Biochemist: The target is a Knr4/Smi1-like domain-containing protein from Neisseriaceae.

Target sequence: MKKLNIWRDEGKVSASIIEKFAENLGVTFPRSYIYLISEHDYLYPEEDCFIFIDNNKNTDDRNILFLGYKKDASCHENIYTYSCIDDEYGYGNQVVAFGISANGDYICFDYRKNSSNPSIVLMYHDEFYEDELGNTKMITVPIAPDFDSFIDKLYQDVD

Starting minibinder sequence: MSEEERKAKRFLRRKTKGPMHISRTIFGVMDGKSFEEASKGLEIDVEKAIEIVKGLKEYLDKSEEKDSPKFKEYRKRLEKLEKDLEELKKKLQ

This is the structural model for those sequences.
Amino acid sequence: MKKLNIWRDEGKVSASIIEKFAENLGVTFPRSYIYLISEHDYLYPEEDCFIFIDNNKNTDDRNILFLGYKKDASCHENIYTYSCIDDEYGYGNQVVAFGISANGDYICFDYRKNSSNPSIVLMYHDEFYEDELGNTKMITVPIAPDFDSFIDKLYQDVD
Amino acid sequence: MSEEERKAKRFLRRKTKGPMHISRTIFGVMDGKSFEEASKGLEIDVEKAIEIVKGLKEYLDKSEEKDSPKFKEYRKRLEKLEKDLEELKKKLQ
């Protein structure tokens, strides 16, 4: 995956803290994600934008702020609050947010098709559907086939 | 989505980098949600939100697209949001 330019972060965090969080969820995070965030907790890259195809088949874009792990950081966008694993309209540990967008949407690891190698999806905070059991769920749409591919598609909005 | 819509949302994204509670509320209102709906479950830094809304209104007013129907609608929604935020500010005093 490509190297990102760092606009802001909260410094380093132990990879073991990230790994223990994933272990407690019952999932394995991509190793490249663990390395990246262990070097840049609460990562805010200069290349924070990505393009995707929305639920209506239209091209759209979002940005990402990576959720952080250190509890004494000044930034409030931490993974303990925003991972969505306990969200009423979420997917438990099958769709785990690791980033947020300015409009409130979540950028997530999606384990539903491959429990050991997640794809990357956008989970809408305010768009829902009803599943076969009558449960309300946040809509998800694909972003990238894996984390390295997601990082490679990030670009800097210079306008 | 039109190019002018994309430019306005890009400007807002840059103005609100970081504070999710503010950015989510303003994006929701620009998309036509009520203040209550857009801010559901959030504790808003009201003074900072007012500052950002005023800045976005100034950006829209200086745009070459300021007279387009979409920009006029954005401005109307942001003006109502500003009023809602000012009323909330009074309640917190």

All structures and binding changes here are computed predictions, not measurements.

What does the binder mutation S39G do?

Structural biologist: Predicted affinity falls. Neither serine nor glycine at this site in the binder's third helix keeps a steady contact with the target, so contacts don't explain it. Glycine may make the helix less stable. The starting design remains the parent sequence.

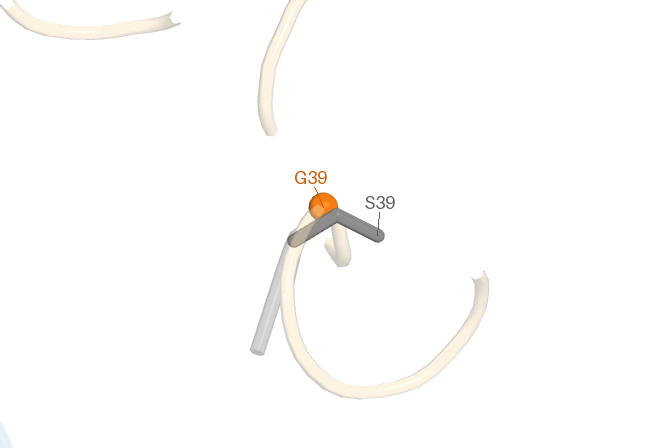
S39G with no target residue near enough to draw; in the close-ups, old side chains are gray, new ones orange and target residues blue. Here and below, any dashes link polar atoms that lie close in one sampled model; some don't hold up in repeat predictions, and the text doesn't count them.

Biochemist: What about R6T/S23N?

Structural biologist: The pair is predicted to be very damaging. In the parent, Arg6 in the binder's first helix forms a salt bridge with target Asp61, while Ser23 in the second rests against target Ala102 and hydrogen-bonds to its backbone. Threonine has no charge, and asparagine may be too bulky for serine's place. The variant cannot be placed reliably on the target, and either mutation could be responsible.

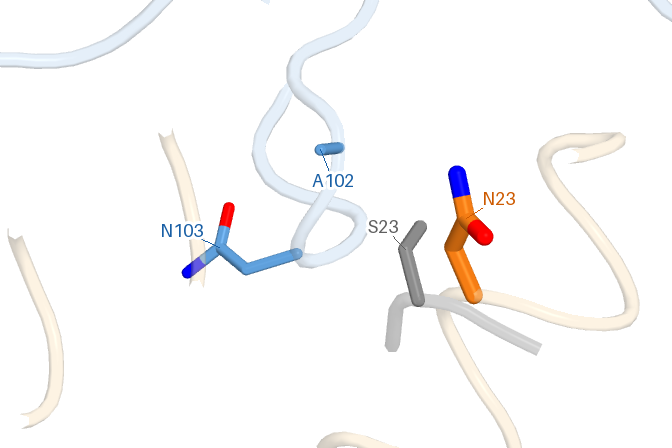
S23N beside target Ala102 and Asn103.

Biochemist: How does I44K fare?

Structural biologist: Predicted affinity drops sharply, and the binding arrangement becomes uncertain. Binder Ile44 lies in a loop with no stable target contact, so the interface offers no explanation. Its hydrophobic side chain may support the binder's own fold in a way charged lysine cannot.

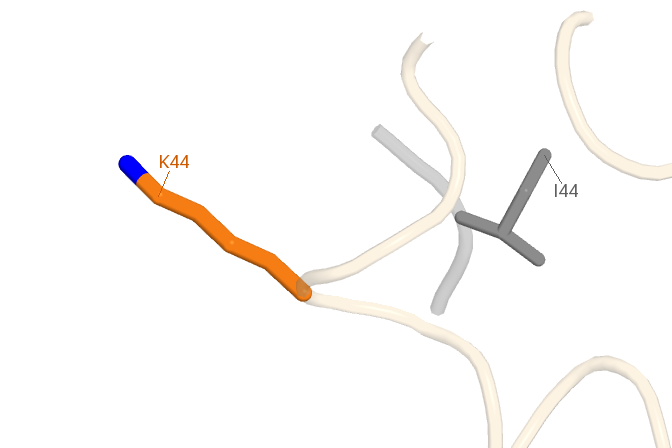
I44K overlaid on the parent's pose, with no target residue close enough to show.

Biochemist: And R13S, in the first helix?

Structural biologist: The predicted effect is strongly negative. Binder Arg13 forms salt bridges with target Asp61 and Asp157 and lies against Asn63 and Ala102. Serine offers neither the reach nor the charge, which probably explains why no dependable binding arrangement emerges.

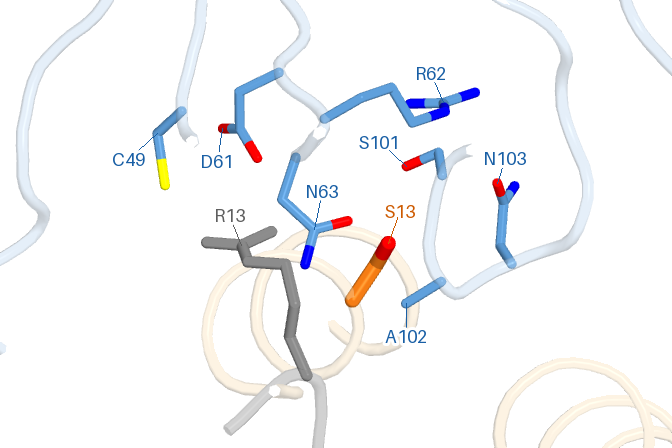
R13S among target residues including Asp61, Asn63 and Ala102.

Biochemist: What happens with R6Y?

Structural biologist: Predicted affinity decreases greatly, leaving the binder's position in doubt. Tyrosine is large and can hydrogen-bond, but cannot reproduce Arg6's salt bridge to target Asp61. Both replacements here remove the positive charge, suggesting that it matters, though only this step isolates the position.

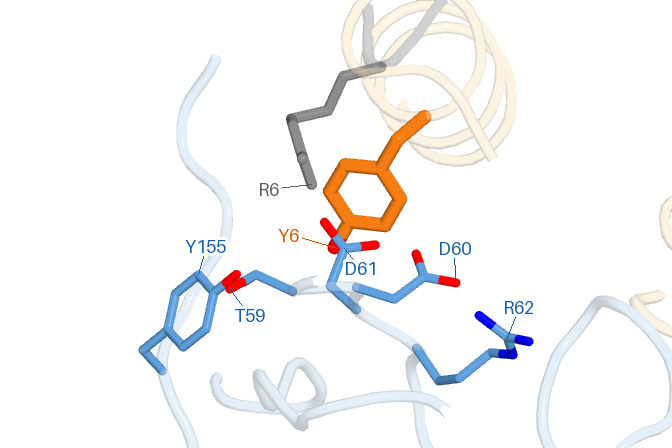
R6Y overlaid on the parent's pose, near target Asp60, Asp61 and Arg62.

Biochemist: What comes of K17E/R24L?

Structural biologist: It is predicted to be severely damaging. Lys17, in the loop after the binder's first helix, lies against target Trp7 and Tyr44. Binder Arg24, in the second helix, meets target Asn103, Gly104 and His125 and shares a backbone hydrogen bond with Ala102. Removing positive charge and adding negative charge plausibly suits this acidic surface poorly, but the modelled complex is unreliable and the mutations' effects cannot be separated.

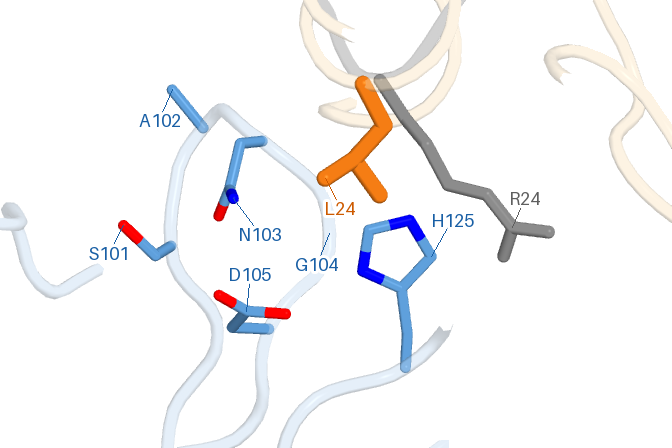
R24L overlaid on the parent's pose, beside target Ala102, Asn103, Gly104 and His125.

Biochemist: And K17Q/F27L?

Structural biologist: Predicted affinity falls steeply, again without a trustworthy placement. Glutamine removes the charge of binder Lys17 and shortens the chain lying against the target's aromatic rings. Leucine replaces Phe27 of the binder's second helix, whose flat ring covers target Ala102 and Asn103. Either loss could matter. The parent is still the starting design.

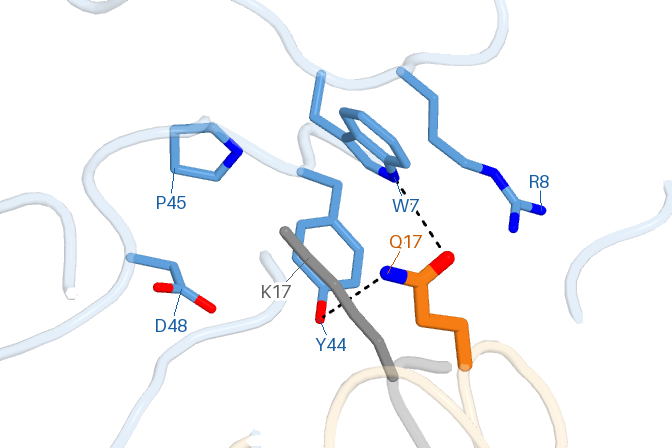
K17Q near target Trp7, Tyr44, Pro45 and Asp48.

Biochemist: What does M20H/M30L do in the second helix?

Structural biologist: Predicted affinity rises, and this becomes the parent sequence. Binder Met20 sits against target Tyr82, Ile100 and Gly104. His20 keeps Tyr82 and Ile100, trades Gly104 for Glu77, and makes a hydrogen bond with Glu77 that involves the backbone. A polar ring may suit this partly hydrophobic, partly polar patch.

Elsewhere, binder Arg6 gains contact with target Asp60 and binder Arg14 with target Val158, while Arg13 loses its salt bridge to Asp157. Neither Met30 nor Leu30 steadily touches the target, but the mutations arrive together, so histidine cannot take sole credit.

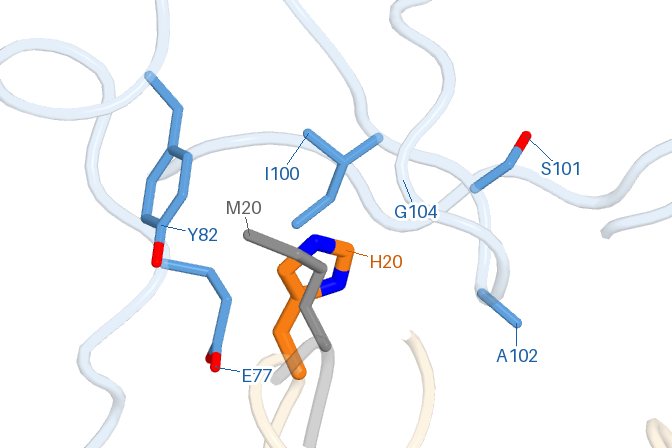
M20H among target residues including Glu77, Tyr82, Ile100 and Gly104.

Biochemist: How does I44K behave in this new parent?

Structural biologist: The predicted effect is strongly negative here too, with no convincing bound arrangement. Binder Ile44 still has no steady partner on the target, so an indirect role in shaping the binder remains a reasonable guess.

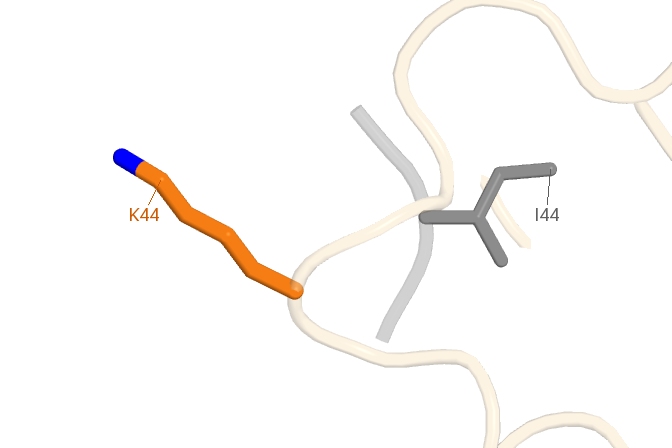
I44K superimposed on the parent's pose, with no target residue near enough to draw.

Biochemist: What about E43D/D84E?

Structural biologist: Predicted affinity decreases. Binder position 43 is in a loop and position 84 in the fifth helix, and neither holds a target contact before or after. Both swaps preserve charge and alter only length, and the contacts leave the decline unexplained.

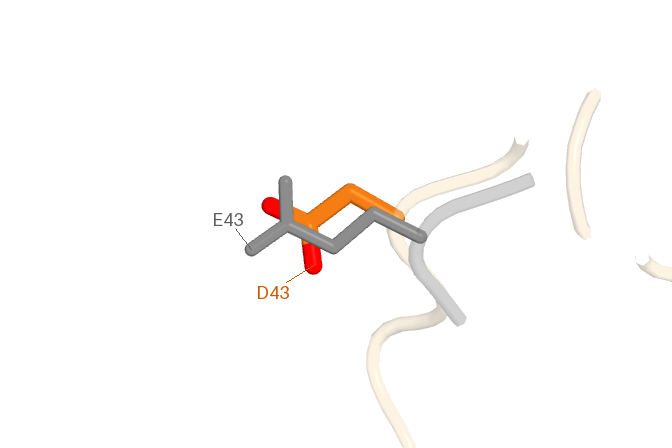
E43D, with no target residue close enough to show.

Biochemist: And R14S?

Structural biologist: It is predicted to be damaging. From the binder's first helix, Arg14 lies along the target's C-terminal Asp157, Val158 and Asp159, forming salt bridges with the aspartates. Ser14 keeps no lasting contact, so this acidic tail seems to favor a long, positive side chain.

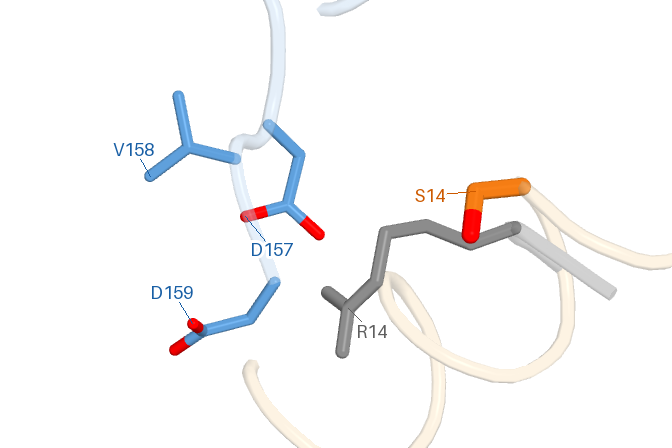
R14S beside target Asp157, Val158 and Asp159.

Biochemist: What happens when the mutations are combined as I44K/D84E?

Structural biologist: Predicted affinity falls a long way, and the binder's placement is unclear. Neither binder site steadily contacts the target in the parent. I44K causes a similarly large predicted loss alone, so it could account for this one. The parent keeps just M20H/M30L.

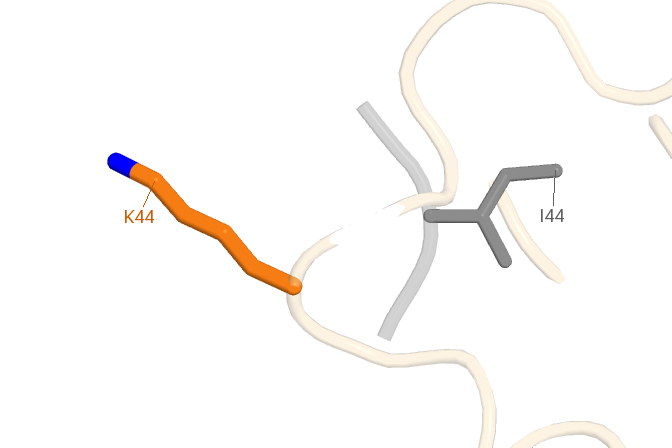
I44K overlaid on the parent's pose, with no target residue within drawing range.

Biochemist: What does P19Y do?

Structural biologist: It is predicted to be highly advantageous, and joins the parent sequence. Pro19, in the loop just before the binder's second helix, only grazes target Glu77, and Tyr19 only brushes target Tyr44, so direct contact explains little.

The binder shifts on the target, however. Its Arg13 regains the salt bridge to target Asp157, its Lys17 gains a hydrogen bond to the backbone of target Pro45, and its Arg6 switches salt-bridge partner from Asp61 to Asp60. Binder Arg10 loses close packing with Asp61 and Asp157. Replacing the rigid proline may let the loop and neighboring helices settle more favorably.

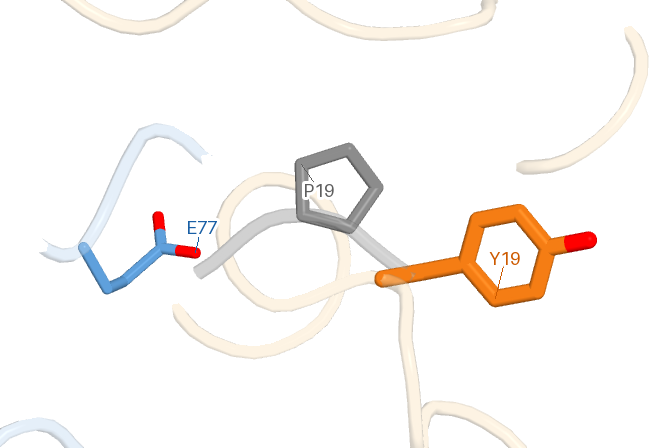
P19Y near target Glu77.

Biochemist: How does F27R/E43L fare?

Structural biologist: The predicted effect is heavily negative. Binder Arg27 keeps phenylalanine's contact with target Asn103 but loses Ala102. Binder Arg13 and Ser23 also lose their hold on Ala102, including the serine's backbone hydrogen bond. Binder Leu43 rests against target His76, which Glu43 only skims, and binder Lys17 gains a salt bridge to target Glu46, but these do not compensate. Loosening around Ala102 is a plausible cause, though neither mutation is tested alone.

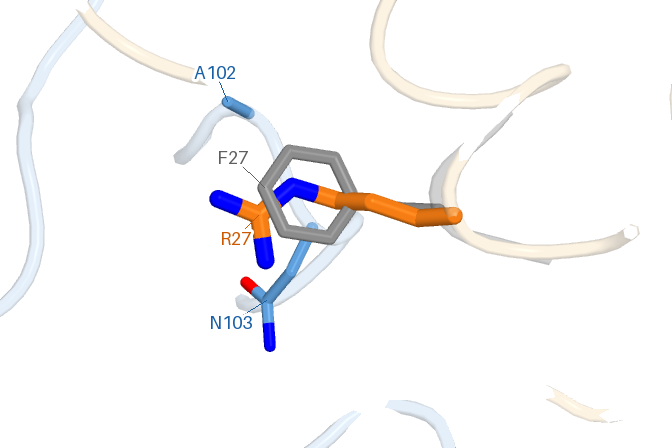
F27R beside target Ala102 and Asn103.

Biochemist: And R13M/R14N?

Structural biologist: Predicted affinity decreases sharply. Binder Met13 still lies against target Asn63 and Ala102 and adds Arg62, but gives up the salt bridges to Asp61 and Asp157. Binder Asn14 hydrogen-bonds to target Asp157, replacing arginine's salt bridges to Asp157 and Asp159. Binder Arg10 picks up a salt bridge to Asp157, while Arg6 loses its own to Asp60. Together with the serine variants, this suggests that packing and neutral hydrogen bonds cannot stand in for positive charge here.

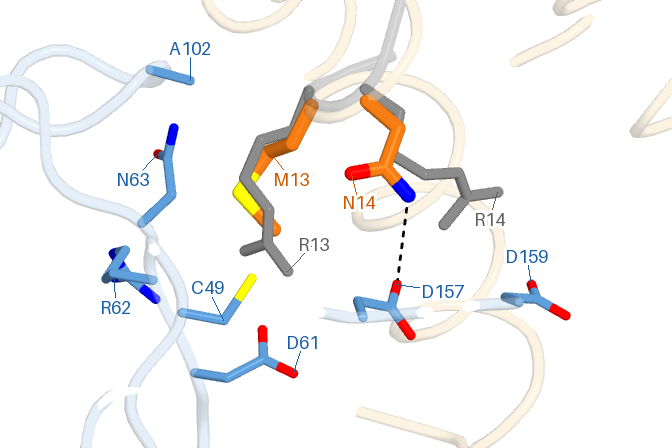
R13M/R14N near target residues including Asp61, Asn63, Ala102, Asp157 and Asp159.

Biochemist: Which design is best overall?

Structural biologist: The one carrying P19Y/M20H/M30L. Its predicted binding is far better than the starting design's, and its interface is modelled with confidence.

Final sequence: MSEEERKAKRFLRRKTKGYHHISRTIFGVLDGKSFEEASKGLEIDVEKAIEIVKGLKEYLDKSEEKDSPKFKEYRKRLEKLEKDLEELKKKLQ

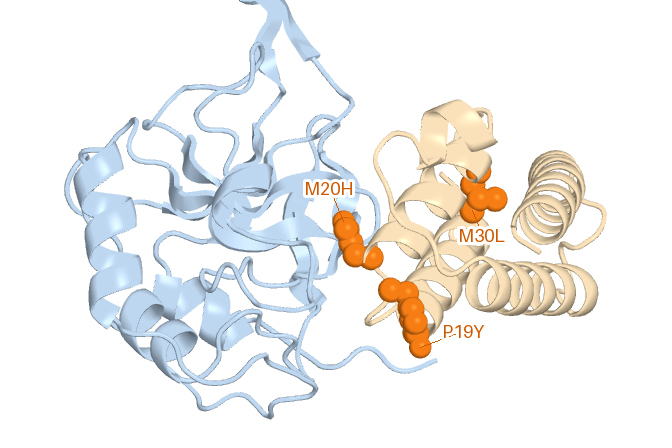
The whole final complex, with the target pale blue, the binder pale orange and side chains that differ from the start as orange spheres.

Biochemist: What does this target want from a binder?

Structural biologist: The predictions favor long, positive side chains along the binder's first helix. In the final design, Arg6 pairs with target Asp60, Arg10 with Asp61, Arg13 with Asp61 and Asp157, and Arg14 with Asp157 and Asp159. Lysine seems to suit binder position 17, lying against target Trp7 and Tyr44 and pairing with Asp48.

On the second helix, they favor a close fit around target Ala102, with a small hydrogen-bonding Ser23, Arg24 against target Gly104, and aromatic Phe27. Binder His20 nestles against target Leu65, Glu77, Ile100 and Ala102, while binder His21 meets target His76 and hydrogen-bonds to Glu77. The evidence for positions 17, 20, 23, 24 and 27 comes from paired mutations, and positions 10 and 21 are untested. Tyrosine is preferred over proline at 19, apparently through how the binder sits.

The predictions argue against neutralizing Arg6, Arg13 or Arg14 and against loosening the contacts around target Ala102. They also disfavor glycine at binder position 39 and especially lysine at 44, so a residue without a steady target contact is not necessarily free to change.